The target is a plasmid stabilization protein.

Target sequence: MDIELTNFFKKKAQKLIKKDPSLNSALKKQINLFRSNPFYPSLHLHKLQGKRSEQYAIKIKSDLRALSIKSMDKKDTYIFFDLVTHDEY

Starting minibinder: MTKEKLETLKKIVKEMPKNPRAVRRAVMFLLANSVNSDSELIDEILEAFRNGDEKKIKELLLKFLKEQQ

This is the structural model for those sequences.
């Protein structure tokens, strides 16, 4: 699976890593798993509902999720745009 | 963002008064087509989107389109 990371996503990740350095390795691990197979059970890939319709979430660690959308122009590509806690859904 | 993509965004934004889903569509389209952008305005749009501030999203999208002229 191909991925793209928006600049907003990268900036958000750096802010969160500054507060919790262990996030750096967790984020790299989960992104690499997604590239290899987005259906790995530990990713918990799922499509969101309601106000987040057409968005997808994967688990990064404990309470943190990465949000993405499917590319309209590139097949088999997800564009990761945000990092949120589960309660912020 | 290409000229063609920008024209598509303009069409989606024009629908906002009549179609509540057009705001979300505009933001998703902008995200998909601005991956490598360092625009502070795009960052503000995404922050407003995260907060659910639809009025602010609309204002910022119109400002973005003005700046692209």

Plausible as they may be, all the structures and binding effects here are computed predictions, not measurements.

What happens with R50S, in the binder's third helix? Predicted affinity increases sharply. Arginine forms a salt bridge with target D82, but also brings its positive charge close to target K12. Serine hydrogen-bonds to both and keeps the contact with target F8. Relief from charge repulsion probably outweighs the lost salt bridge. This variant becomes the reference, the design on which new edits are made and judged.

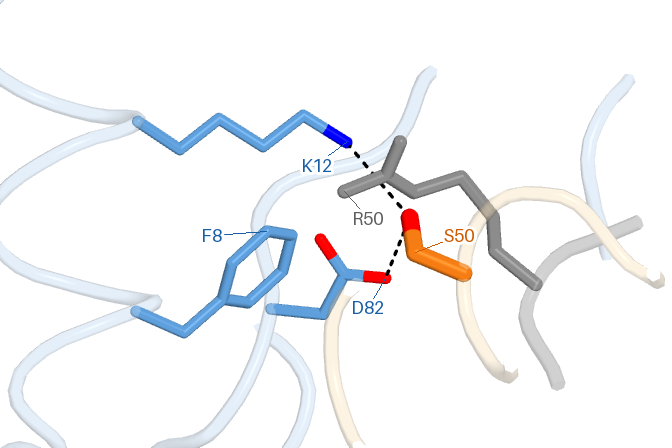
R50S beside target F8, K12 and D82, with the old side chain in gray, the new one in orange and target residues in blue. The close-ups each come from a single predicted structure, whose polar contacts are dashed; the discussion ignores those that don't recur across predictions.

How do A32M and S50L fare together? Predicted affinity decreases steeply, so the reference stands. In helix 2, methionine adds contact with target I69. Leucine at 50 rests against target F8 and D82 but cannot make serine's hydrogen bonds. Covering a carboxylate with a greasy side chain may be the cost, though either edit could contribute.

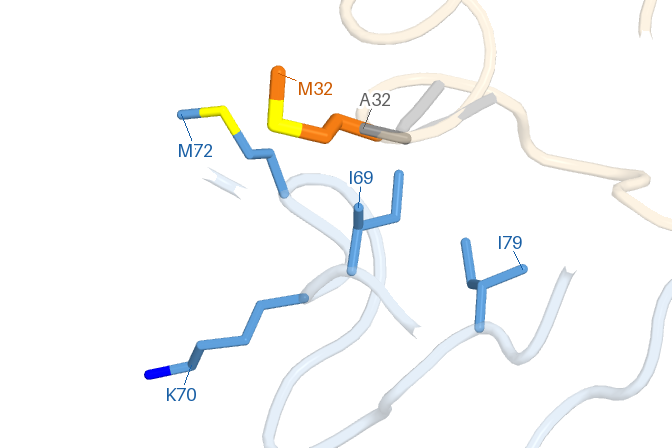
A32M near target I69, K70, M72 and I79.

What about K5R in helix 1, with D38N in the loop between helices 2 and 3? Predicted binding is essentially unchanged, and neither edit is kept. Position 5 trades a salt bridge with target D73 for packing and a hydrogen bond to the backbone of target M72. Asparagine at 38 hydrogen-bonds to target N7, as aspartate does, though now through backbone atoms. These look like even exchanges.

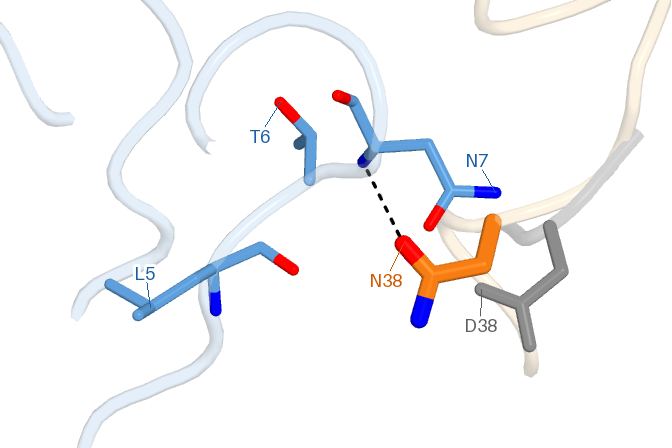
D38N alongside target L5, T6 and N7.

Does pairing V35H with L46M make a difference? Predicted affinity holds level, and the reference stays. In the loop, histidine replaces valine's packing against target D73 and K74 with hydrogen bonds. In helix 3, methionine still meets target F8 and F81 but loses T6. Elsewhere, one salt bridge forms and another breaks, so gains and losses may cancel.

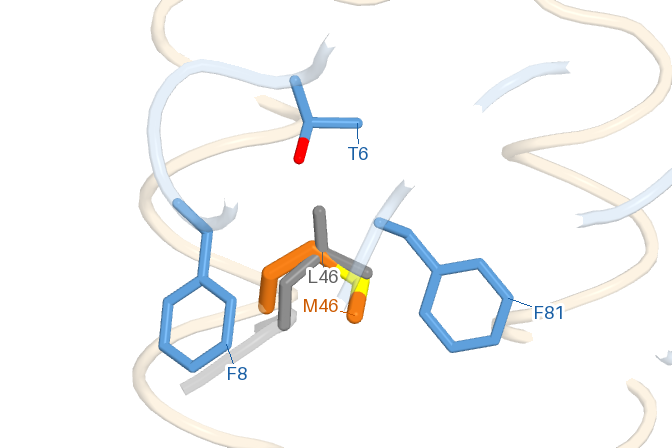
L46M with target T6, F8 and F81.

What comes of M28A with F49W? The pair is predicted to impair binding severely and is dropped. Binder M28 reaches from helix 2 to target Q55, I69 and F81, whereas alanine only grazes the surface. Tryptophan in helix 3 keeps contact with F81 and adds Q55, but the binder shifts, losing hydrogen bonds to the backbones of target K51 and M72. A larger ring on one helix apparently cannot replace a long side chain on the other.

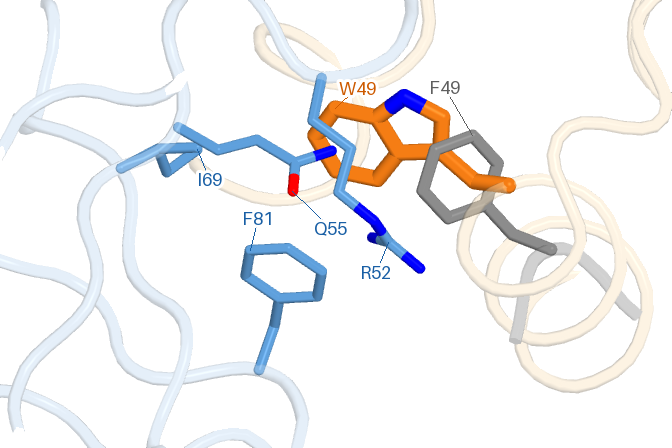
F49W among target R52, Q55, I69 and F81.

And L41V, in helix 3? Predicted affinity stays about the same. Neither side chain makes lasting contact with the target, which probably explains the indifference. Leucine remains.

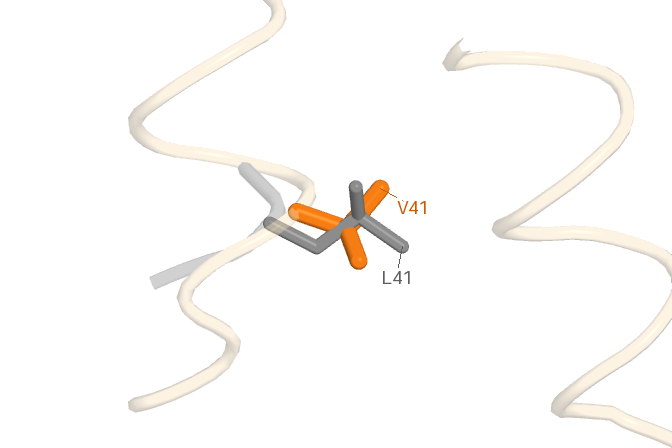
L41V, with no target residue near enough to show.

What is the effect of L31I with L46F? Predicted affinity increases, making this the new reference. Isoleucine in helix 2 retains target I69 and F81 while letting go of I79. Phenylalanine at 46 meets only target F8, where leucine also touches T6 and F81. The binder settles into a different position, and its V35 gains a backbone-to-backbone hydrogen bond with target N7. The benefit may come from this new seating or from aromatic packing on F8, but the two edits cannot be separated here.

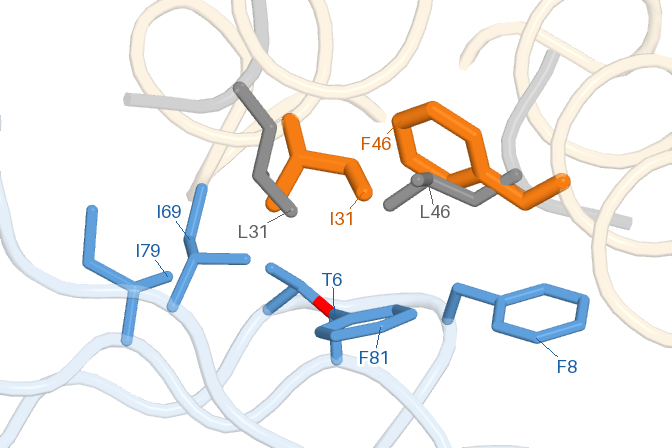
L31I and L46F with target T6, F8, I69, I79 and F81.

How does the new reference respond to K5R with E47D? There is no appreciable change in predicted binding, and both are set aside. Each edit preserves a charge and its main contact: position 5 still forms a salt bridge with target D73, and position 47, in helix 3, still lies against target F8.

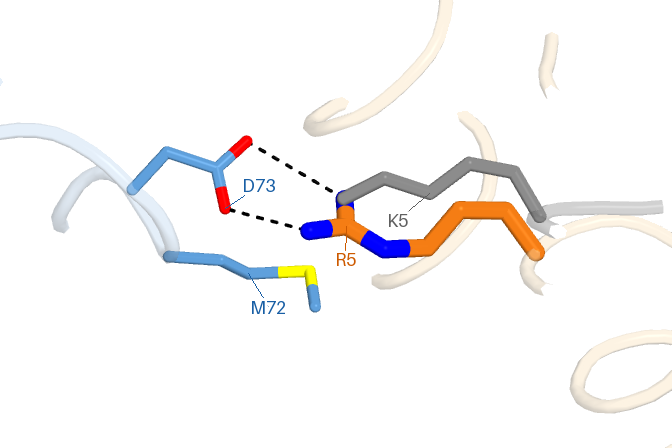
K5R next to target M72 and D73.

Where do V35Q and D43I lead? Predicted affinity decreases, and the variant is discarded. Binder V35 packs against target T6 and I79 and pairs its backbone with N7, while glutamine merely brushes target D73 and K74. In helix 3, isoleucine at 43 touches target N7 and F8 but gives up aspartate's salt bridge to K11. Either the loosened loop or the missing charge pair could account for the decline.

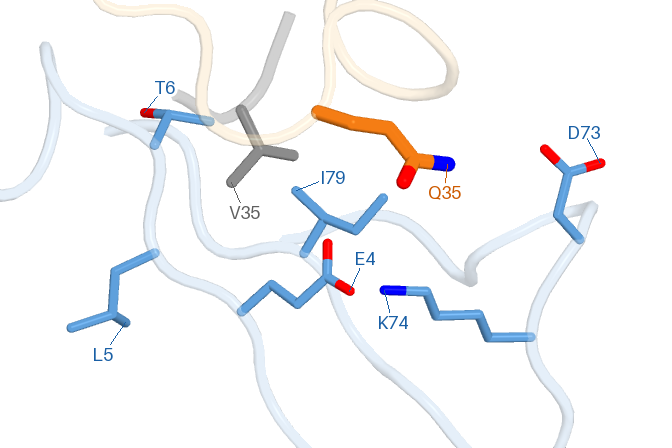
V35Q with target E4, L5, T6, D73, K74 and I79.

What do R24H and F29L do in helix 2? Predicted affinity hardly moves, so the reference is unchanged. Histidine hydrogen-bonds to the target backbone at S53 instead of G50 and lies against R52 and S53. Leucine loses most of phenylalanine's contact with target M72. Both positions may be tolerant, or the effects may offset each other.

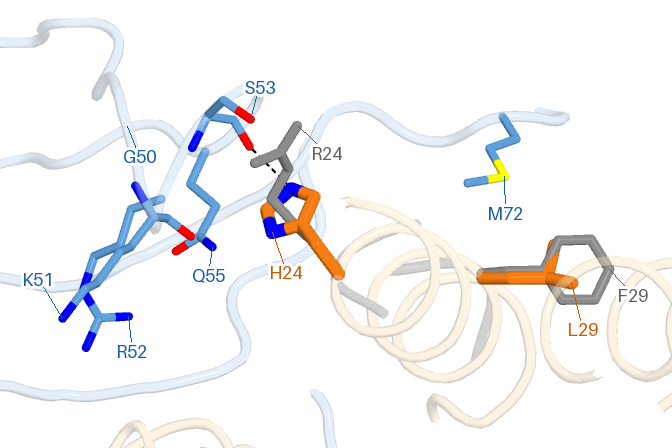
R24H and F29L with target G50, K51, R52, S53, Q55 and M72.

How about A32T with N51R? This variant is predicted to improve binding and takes over as the reference. Alanine at 32 touches only target M72. Threonine hydrogen-bonds to that residue's backbone and also packs against target D73 and I79, a mixed site that seems to suit a small side chain with both a hydroxyl and a methyl group. Arginine at 51, in helix 3, only skims target R52. The contacts point to threonine, although no variant tests it alone.

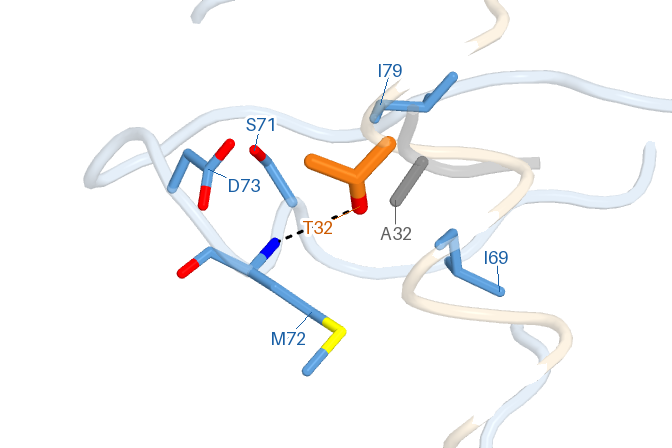
A32T among target I69, S71, M72, D73 and I79.

Does R51H change anything? Predicted binding is much the same, and arginine stays. Histidine makes only glancing contact with target R52 and E88, suggesting that position 51 contributes little with either side chain.

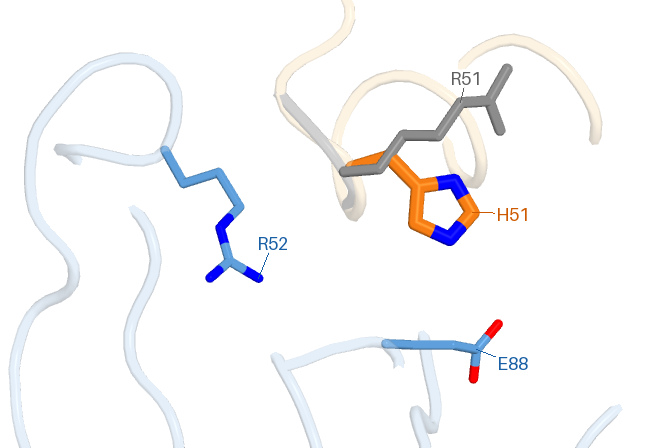
R51H near target R52 and E88.

What if E47Y puts an aromatic ring on helix 3? The edit is neutral for predicted affinity and is not adopted. Like glutamate, tyrosine scarcely reaches target F8 and D82, so its ring appears to find little to pack against.

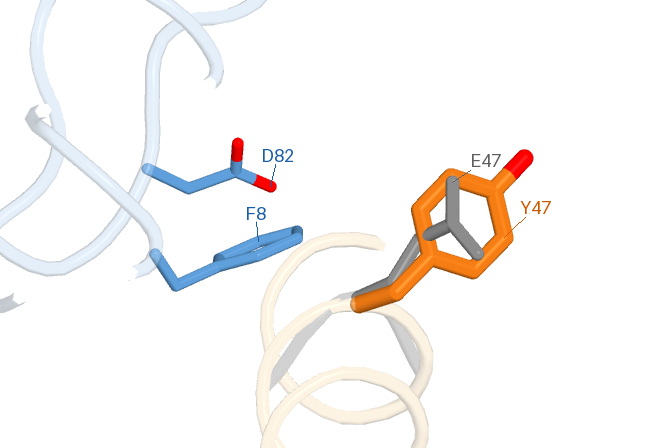
E47Y beside target F8 and D82.

What follows from combining N33E and F46L? A large decrease in predicted affinity, which leaves the reference in place. Glutamate in helix 2 puts a negative charge near target D73. Leucine at 46 keeps target F8 but loses T6 and F81. Binder T32 also stops packing against target M72, and binder V35 loses its backbone bond to target N7. Repulsion, reduced packing or both could be responsible.

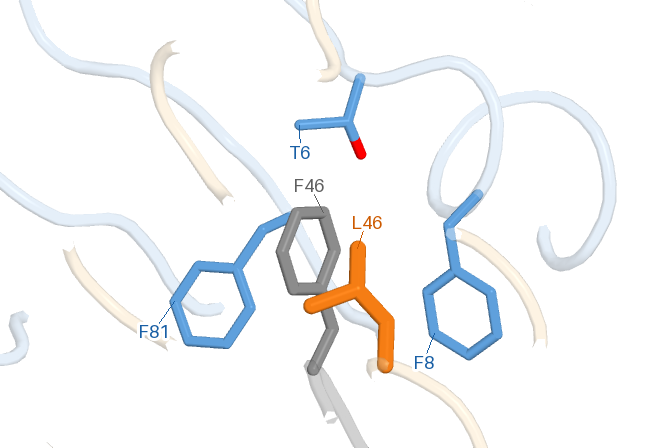
F46L with target T6, F8 and F81.

How does E54D, in the binder's fourth helix, play out? Predicted affinity is about level, and glutamate is retained. The shorter aspartate nearly loses touch with target K51, so that contact probably matters little.

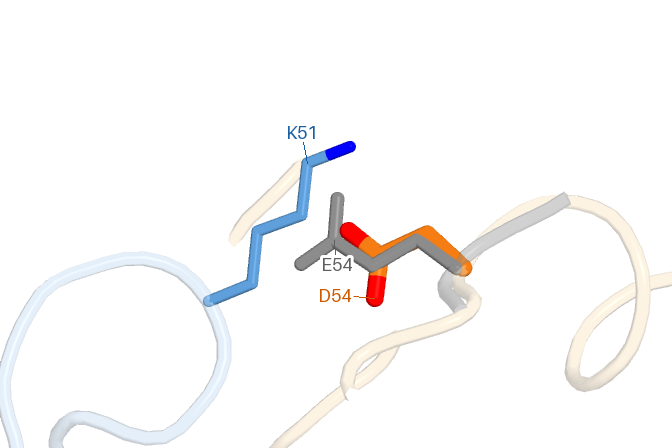
Binder edit E54D next to target K51.

What does F46L do alone? It leaves predicted binding roughly unchanged, and phenylalanine stays. This time leucine contacts both F8 and F81 on the target, losing only T6. The earlier steep drop therefore seems to need N33E, alone or in combination, which fits repulsion from target D73. It also casts doubt on the ring at 46 as the source of the gain from L31I with L46F.

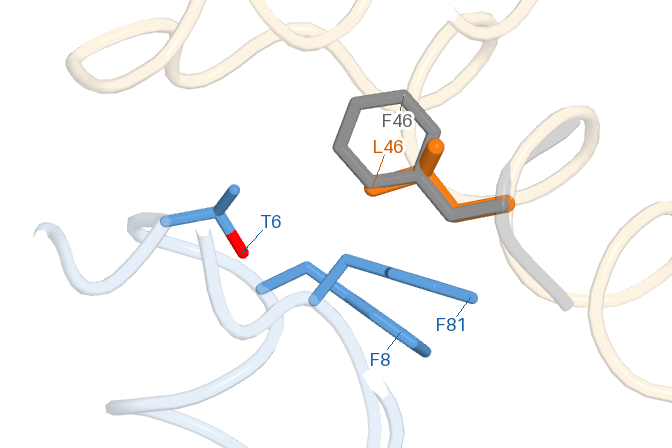
F46L as a single edit, with target T6, F8 and F81.

The best design overall carries R50S, L31I, L46F, A32T and N51R. Its predicted affinity is far higher than that of the starting design, and its interface is modelled with confidence.

Final minibinder: MTKEKLETLKKIVKEMPKNPRAVRRAVMFLITNSVNSDSELIDEIFEAFSRGDEKKIKELLLKFLKEQQ

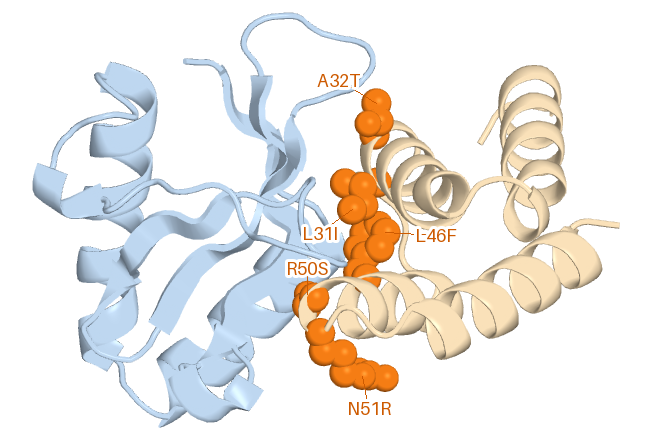
The final complex, with the target in pale blue, the binder in pale orange and side chains that differ from the start as orange spheres.

For this target, the predictions favor a hydrophobic center with well-matched polar edges. Binder M28, I31, F46 and F49 together cover target F8, I69, I79 and F81. Position 46 accepts leucine or phenylalanine, while shrinking M28 and enlarging F49 together is strongly disfavored.

The clearest single lesson is at binder position 50, where a small, neutral hydrogen-bonding side chain suits target K12 and D82 much better than arginine. Paired edits also support threonine at 32 against the backbone of target M72, valine at 35 in a loop that hydrogen-bonds to target N7, and aspartate at 43 opposite target K11. The substitutions tried at binder positions 41, 47, 51 and 54 make little difference on their own. The predictions argue against positive charge at 50, and probably against hydrophobic bulk there or negative charge at 33, next to target D73.